# Redesigning a nanobody against a YopX protein

The target is a YopX protein domain-containing protein, or possibly one domain of it: MKIGTDKNGKEIKIGDVLLYRELVGTEVEDEGDEVEYEEFDHYIQVLEKDNEVIVCDLDSDEWWFLHQFSFSDYKIVSDY

The starting nanobody, numbered sequentially along its chain: EVQLVESGGGLVQAGGSLRLSCVASGITVSNRHMAWYRQPPGNERDWVATITKTSTYYADSVKGRFTVSRDNAKNTLYLQMNSLEPEDTATYYCWDRFLQIWGQGTLVTVSS

This is the structural model for those sequences.
């Protein structure tokens, strides 16, 4: 079964863990117009549940069916 | 320095059982999202099981036979493998998603 490709075009397989590292800019009041960036890591794993392929957010345990999910901003981090 | 060290592998007859250990140092295993993978000889690394804060997940090929757990007092992740089959022959690795590190692996050979 074809799962999809990550943001680098690498083919995804069941069990892969993927990361989207979000950069969020905020203004620092004490430093005028300077912008600081904070990183927020969003991990998902492609899993099997009840004979279906799902995508699970590993922080919240929320999950989606494969067709409901886009991997375009994610990179595989479970490779060697 | 953070390390994951797998152990407990060996030669076992089909139908037998083994418990693999993954001892962590430099981090605690409590509530961490960790996983077991395996690499059969000459093949790609395949996912086996995942443990999250609240849940466990298993590849269909091992569901009902394998159980992932952890012992926070020993800082160790376990994989209990029952009803072993020759197709379970592989080097088994543990993985920590936050640090993106692998253990060194432990070889399991299941003979018929």
């Amino acid at each position: 079964m074809k799962i999809g490709t990550d943001k680098n075009g690498k083919e995804i397989k069941i069990g892969d863990v993927l990361l989207y590292r979000e950069l969020v800019g905020t203004e620092v009041e004490d430093e005028g117009d300077e912008v600081e960036y904070e990183e927020f890591d969003h991990y998902i794993q492609v899993l099997e549940k009840d004979n279906e392929v799902i995508v699970c957010d590993l922080d919240s345990d929320e999950w989606w069916f494969l067709h409901q999910f886009s991997f375009s901003d994610y990179k595989i981090v479970s490779d060697y | 320095e953070v390390q994951l060290v797998e152990s407990g592998g060996g030669l076992v007859q089909a139908g037998g059982s083994l418990r693999l250990s993954c001892v962590a140092s430099g981090i605690t295993v409590s509530n961490r999202h960790m996983a077991w993978y395996r690499q059969p000889p000459g093949n790609e690394r395949d996912w086996v099981a995942t443990i999250t804060k609240t849940s466990t997940y298993y590849a269909d090929s091992v569901k009902g036979r394998f159980t992932v757990s952890r012992d926070n007092a020993k800082n160790t992740l376990y994989l209990q493998m029952n009803s072993l089959e020759p197709e379970d022959t592989a080097t088994y690795y543990c993985w920590d998603r936050f640090l993106q590190i692998w253990g060194q692996g432990t070889l399991v050979t299941v003979s018929s």

Every structure and binding outcome here is computed, and nothing has been measured.

## Round 1: Ser50 and Val97

What happens with serine in place of the binder's Thr50 and valine in place of Arg97? In CDR2, Thr50 packs against and hydrogen-bonds to the target's Gln45. In CDR3, Arg97 rests on the target's Tyr43 and forms a salt bridge with Asp59.

The predicted effect is positive, and this becomes the working design. Ser50 keeps the hydrogen bond, while Val97 gives up the salt bridge and lies against the target's Tyr43 and Leu58. That nonpolar fit may help, though neither change is tested alone.

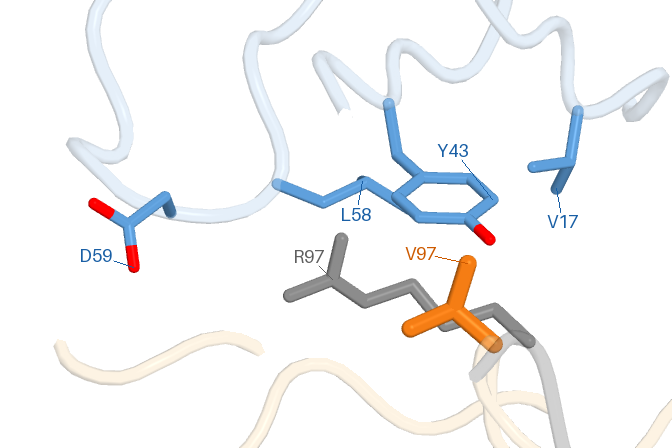
Valine in place of Arg97 near the target's Tyr43, Leu58 and Asp59, with the old side chain gray, the new one orange and target residues blue. In every panel, a dashed line is a polar contact in that particular model; the text follows the consensus of the predictions, so the two can differ.

## Round 2: Phe53, Phe58 and Gln59

How does CDR2 take phenylalanine in place of both Lys53 and Tyr58, plus glutamine in place of Ala59? The Lys53 backbone hydrogen-bonds to the target's Asp61, and the other two only graze its Glu48.

Predicted affinity decreases sharply. No reliable pose emerges, so the cause is unclear, although removing a positive charge near an acidic surface could contribute.

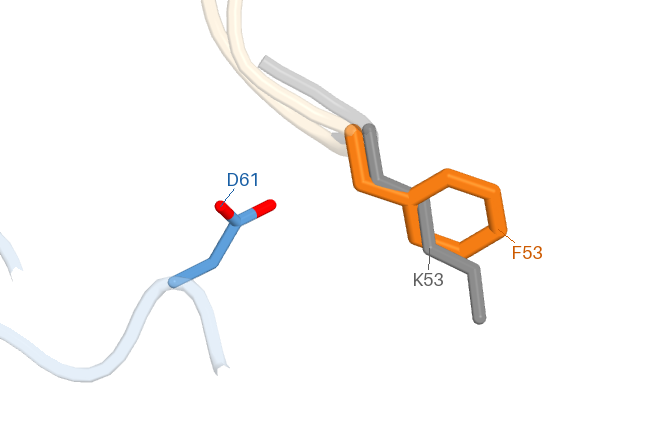
Phenylalanine in place of Lys53, overlaid on the earlier pose near the target's Asp61.

## Round 3: Ser52 and Arg97

What about serine in place of Thr52 and arginine in place of Val97? Thr52 packs against and hydrogen-bonds to the target's Asp61, while Val97 touches its Tyr43 and Leu58.

The variant ranks far lower and has no dependable pose. Since the starting design accommodates Arg97, suspicion leans toward Ser52, which lacks threonine's methyl group.

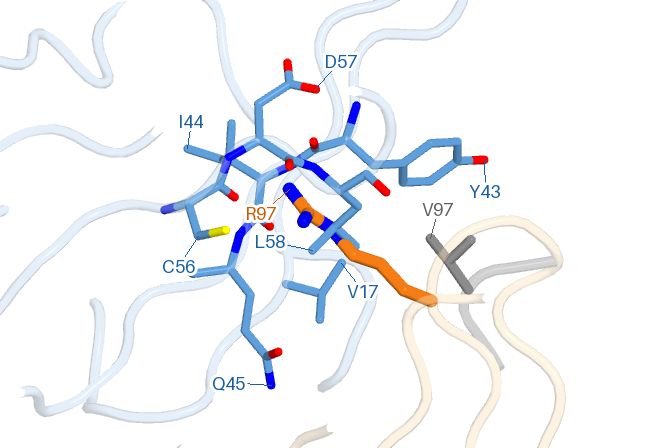
Arginine in place of Val97, overlaid on the earlier pose near the target's Tyr43 and Leu58.

## Round 4: Arg50, Leu57 and Met98

Can the binder use arginine in place of Ser50, leucine in place of Tyr57 and methionine in place of Phe98? On the target, Ser50 hydrogen-bonds to Gln45, Tyr57 covers Leu47 and Ile54, and Phe98 brushes Tyr43.

The combination is predicted to weaken binding greatly, and its placement is uncertain. Arginine may be too long for position 50, and leucine offers less surface than tyrosine.

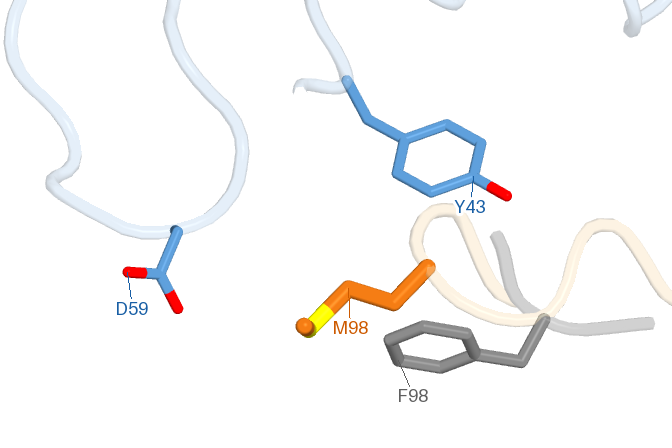
Methionine in place of Phe98, overlaid on the earlier pose near the target's Tyr43 and Asp59.

## Round 5: Gly30, Gly55 and Ile98

What comes of glycine in place of both Ser30 and Ser55, with isoleucine in place of Phe98? Neither serine, in CDR1 and CDR2 respectively, has a lasting target contact, and Phe98 only skims the target's Tyr43.

This version ranks worse. Ile98 packs against Tyr43 and the binder's Gln100 gains contacts, but its Tyr57 loses the target's Ile54. The glycines make no steady contact and may loosen their loops.

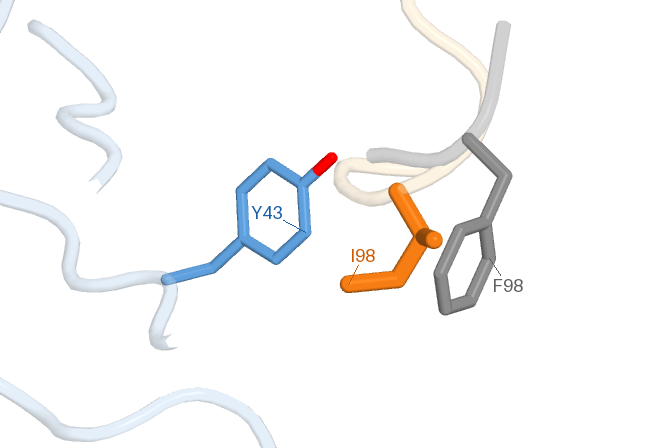
Isoleucine in place of Phe98 beside the target's Tyr43.

## Round 6: Tyr53, Met95 and Met97

How does the design fare with tyrosine in place of Lys53 and methionine in place of both Trp95 and Val97? Lys53 bonds through its backbone to the target's Asp61. In CDR3, Trp95 meets the target's Val17, and Val97 its Tyr43 and Leu58.

The predicted effect is strongly negative, with no trustworthy pose. Flexible methionine may be a poor substitute for tryptophan's broad ring, but any of the three could be responsible.

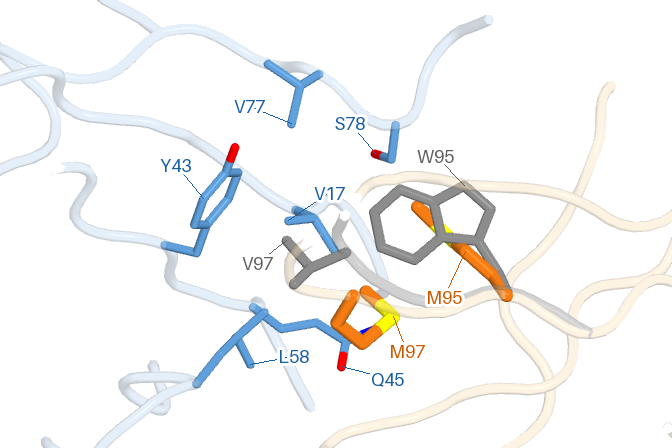
Methionines in place of Trp95 and Val97, overlaid on the earlier pose near the target's Val17, Tyr43 and Leu58.

## Round 7: Lys52 and Pro53

What follows from lysine in place of Thr52 and proline in place of Lys53? Both old residues hydrogen-bond to the target's Asp61, Lys53 through its backbone.

Predicted affinity decreases steeply, and the binder finds no clear position. Proline has no backbone NH to donate, and lysine may be too long to replace threonine's close contact.

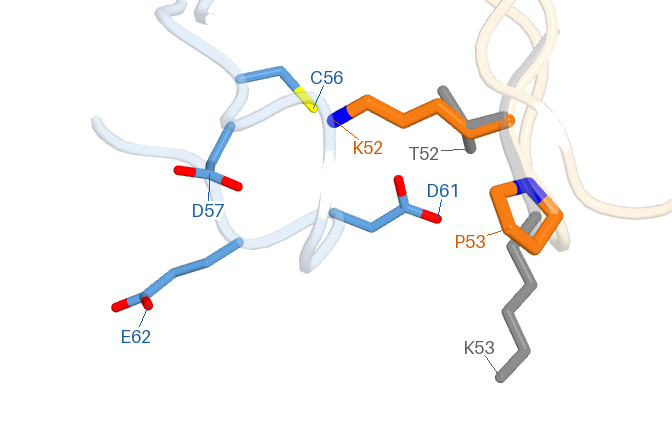
Lysine and proline in place of Thr52 and Lys53, overlaid on the earlier pose near the target's Asp61.

## Round 8: Met52 and Ala57

What do methionine in place of Thr52 and alanine in place of Tyr57 do? Thr52 engages the target's Asp61, and Tyr57 lies over its Leu47 and Ile54.

The pair is predicted to weaken binding. Met52 packs on the target's Leu47, which Ala57 hardly reaches, and the binder's positions 52 and 54 both lose their hydrogen bonds to Asp61. The new packing probably cannot repay those losses.

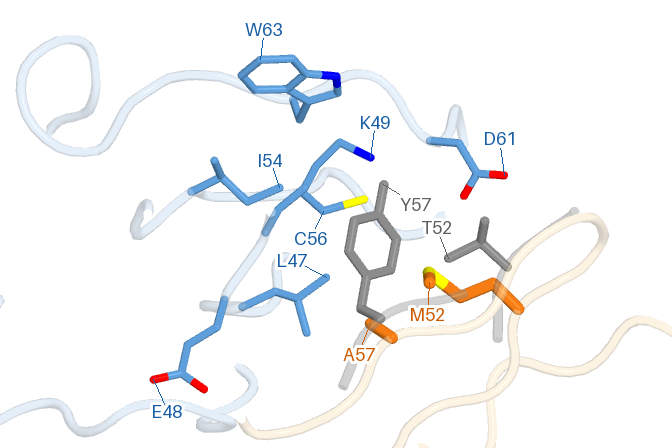
Methionine and alanine in place of Thr52 and Tyr57 near the target's Leu47, Ile54 and Asp61.

## Round 9: Asp57 and Tyr98

What is the effect of aspartate in place of Tyr57 and tyrosine in place of Phe98? Tyr57 packs against the target's Leu47 and Ile54, while Phe98 lightly touches its Tyr43.

The design ranks much worse, without a settled pose. Aspartate is the likelier cause, as it brings a negative charge to a nonpolar patch flanked by acidic residues.

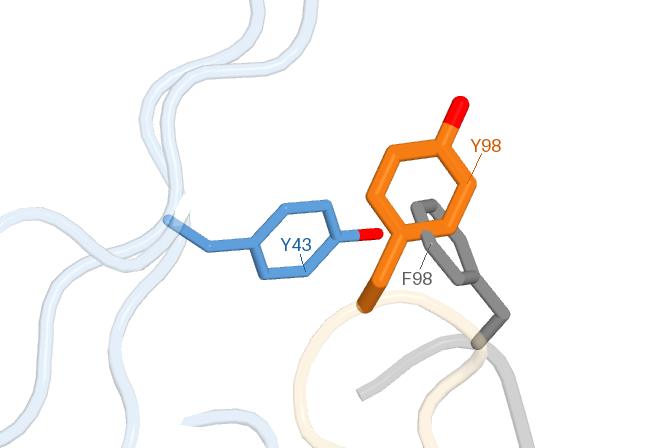
Tyrosine in place of Phe98, overlaid on the earlier pose near the target's Tyr43.

## Round 10: Asp50 and Arg52

How about aspartate in place of Ser50 and arginine in place of Thr52? The old hydroxyl residues hydrogen-bond to the target's Gln45 and Asp61, respectively.

The predicted effect is heavily negative, and no convincing complex forms. Arginine could in principle pair with Asp61, but both sites may suit small, neutral side chains better.

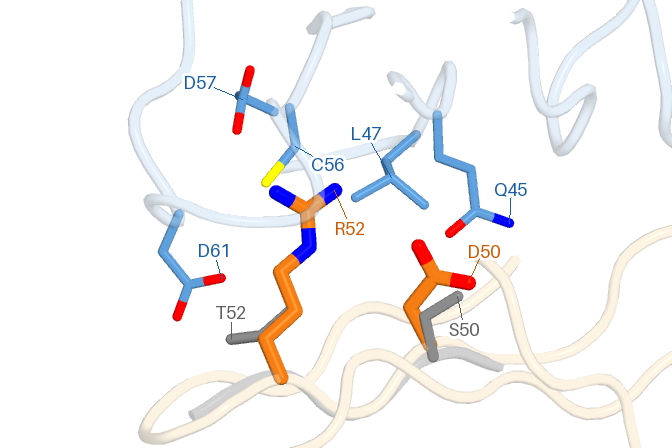
Aspartate and arginine in place of Ser50 and Thr52, overlaid on the earlier pose near the target's Gln45 and Asp61.

## Round 11: Val33 and Thr50

What happens with valine in place of His33, in CDR1, and threonine in place of Ser50? Both old residues hydrogen-bond to the target's Gln45, and His33 also leans on its Leu58.

Predicted affinity increases substantially, making this the working design. Val33 keeps the Leu58 contact, and Thr50 both bonds to and packs against Gln45. The binder's Tyr57 gains the target's Cys56 and a hydrogen bond to Asp61, though several other hydrogen bonds disappear. Closer packing may explain the gain, which belongs to the pair.

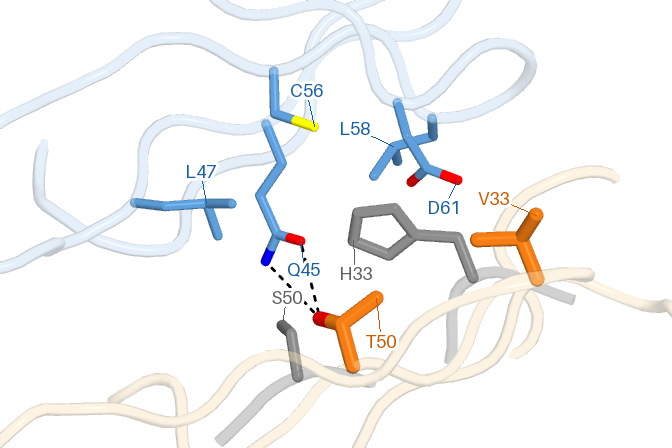
Valine and threonine in place of His33 and Ser50 near the target's Gln45 and Leu58.

## Round 12: Tyr59 and Tyr97

How does the interface respond to tyrosine in place of both Ala59 and Val97? Ala59 just reaches the target's Glu48, and Val97 sits against its Tyr43.

The variant ranks far lower, despite added contacts. Tyr59 packs on the target's Ile14 and Glu48, and Tyr97 spans its Tyr43, Leu58 and Asp59, hydrogen-bonding to the last. However, the binder's Tyr57 loses the target's Cys56 and Asp61, suggesting that the rings disturb the fit elsewhere.

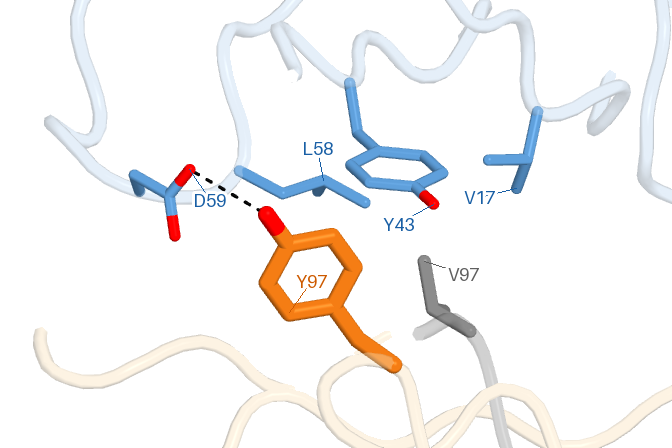
Tyrosine in place of Val97 near the target's Tyr43, Leu58 and Asp59.

## Round 13: Pro54 and Arg57

What about proline in place of Thr54 and arginine in place of Tyr57? Both old residues hydrogen-bond to the target's Asp61, and Tyr57 also covers its Leu47 and Cys56.

These changes are predicted to weaken binding considerably. Arg57 preserves the packing, but neither new residue bonds to Asp61, and the binder's Thr52 lets go of it too. Losing this cluster of hydrogen bonds is the likely cost.

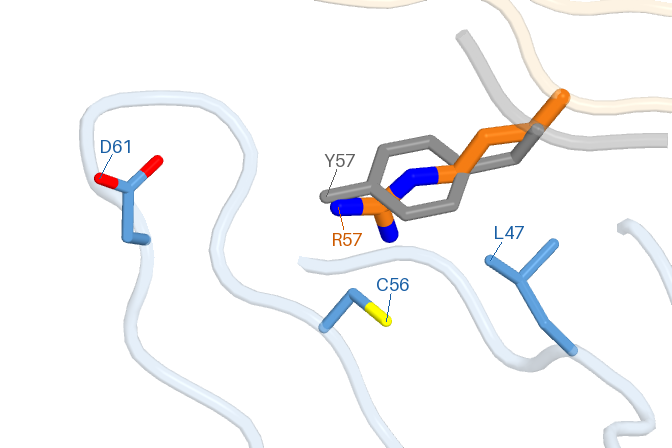
Arginine in place of Tyr57 near the target's Leu47, Cys56 and Asp61.

## Round 14: Gly50 and Glu100

What results from glycine in place of Thr50 and glutamate in place of Gln100? Thr50 holds the target's Gln45, while Gln100, in CDR3, touches its Val77.

Predicted affinity decreases markedly. Glu100 keeps Val77 and adds packing and a hydrogen bond with the target's Tyr43, but Gly50 makes no stable contact. The gap beside Gln45 may be costly, as may extra negative charge against an acidic target.

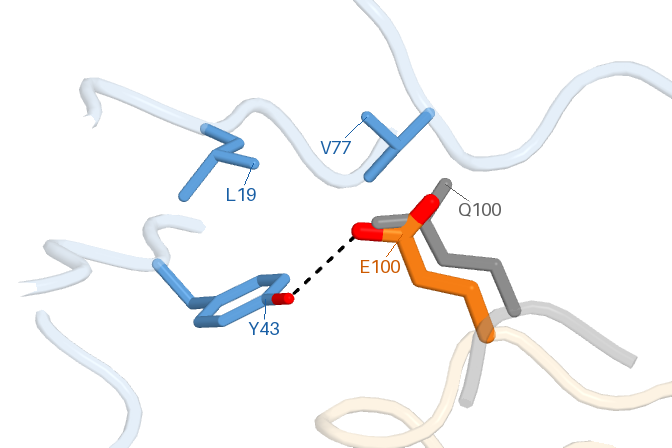
Glutamate in place of Gln100 near the target's Tyr43 and Val77.

## Round 15: Val59 and Ile97

What do valine in place of Ala59 and isoleucine in place of Val97 bring? Ala59 grazes the target's Glu48, and Val97 rests on its Tyr43.

The predicted effect is negative. Val59 still only grazes Glu48, while Ile97 trades Tyr43 for the target's Val17 and Leu58. The binder's Tyr57 again loses the target's Cys56 and Asp61, so even modest added bulk may alter the fit.

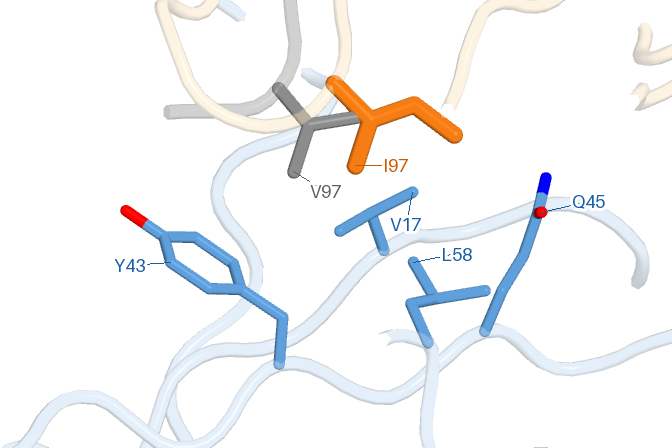
Isoleucine in place of Val97 near the target's Val17, Tyr43 and Leu58.

## Round 16: His33, Gln55 and Arg97

What happens with histidine in place of Val33, glutamine in place of Ser55 and arginine in place of Val97? On the target, Val33 touches Leu58, Ser55 brushes Asp61 and Val97 meets Tyr43.

The trio ranks higher and becomes the working design, in a shifted pose. His33 keeps Leu58 and hydrogen-bonds to the target's Gln45. Arg97 packs against the target's Tyr43 and Leu58, bonds to the Leu58 backbone and forms a salt bridge with Asp59, while Gln55 has no steady contact. These polar links may help. Tyr57 loses the target's Cys56 and Asp61 here too, so those contacts appear dispensable.

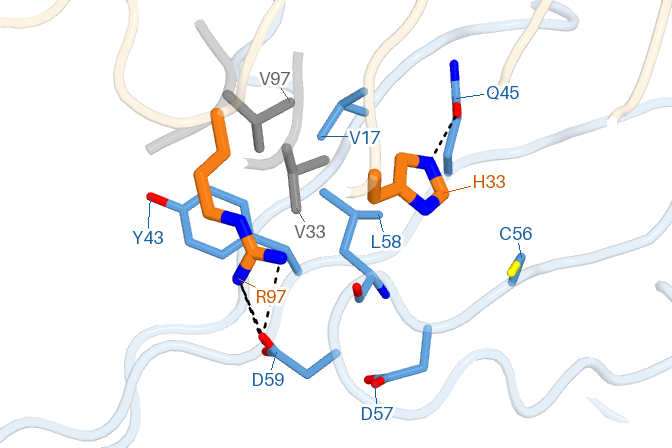
Histidine and arginine in place of Val33 and Val97 near the target's Tyr43, Gln45, Leu58 and Asp59.

## Round 17: Arg54, Ser99 and Gly100

How does the binder take arginine in place of Thr54, serine in place of Leu99 and glycine in place of Gln100? Thr54 hydrogen-bonds to the target's Asp61 through both backbone and side chain. Leu99 bonds through its backbone to the target's Tyr80, which Gln100 scarcely touches.

The variant ranks far worse and yields no reliable pose. Removing Thr54's hydroxyl and loosening CDR3 are both plausible causes.

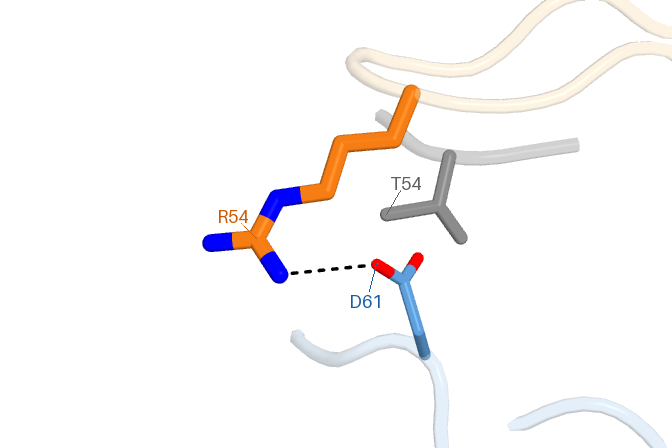
Arginine in place of Thr54 near the target's Asp61.

## What this target wants

The best design overall comes from round 16: EVQLVESGGGLVQAGGSLRLSCVASGITVSNRHMAWYRQPPGNERDWVATITKTQTYYADSVKGRFTVSRDNAKNTLYLQMNSLEPEDTATYYCWDRFLQIWGQGTLVTVSS

It ranks far better than the start and has a confidently predicted interface. Yet positions 33, 50 and 97 have all returned to their original residues, leaving only glutamine in place of Ser55. Gln55 makes no steady target contact, so direct contacts do not explain the gain, and an effect on CDR2's shape is only a guess.

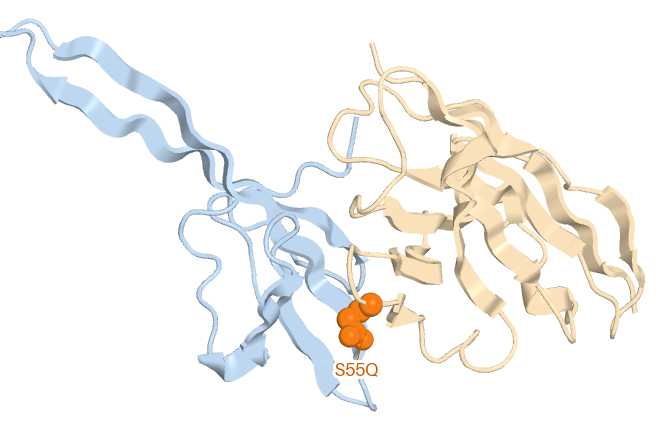
The final complex, with the target pale blue, the binder pale orange and the side chain that differs from the start as orange spheres.

The predictions favor small hydroxyl side chains in CDR2: Thr50 for the target's Gln45, and Thr52 and Thr54 for its Asp61, supported by the Lys53 backbone. They also favor the binder's aromatic Tyr57 over the target's Leu47 and Ile54, and its Trp95 against Val17, Leu58 and Tyr80. Binder positions 33 and 97 can both hold valine, but the top design uses histidine and arginine, which combine packing on the target's Leu58 with polar bonds to Gln45 and Asp59, respectively.

The framework, never varied here, also carries part of the modelled interface. Its Tyr37 and Trp47 lie against the target's Gly15, with Trp47 extending to Ile14 and Leu47. Its Trp102 packs on the target's Tyr80, and its Glu44 and Lys63 form salt bridges with the target's Lys13 and Asp50.

The predictions disfavor charge or glycine at binder position 50, replacing residues 52 to 54 or Tyr57, and adding bulk at 59. All of these were tried alongside other changes, so each warning is an inference. Extra contacts alone do not earn a better rank, and the favored designs keep both the packing on the target's nonpolar patches and a hydrogen bond from Thr52 to its Asp61.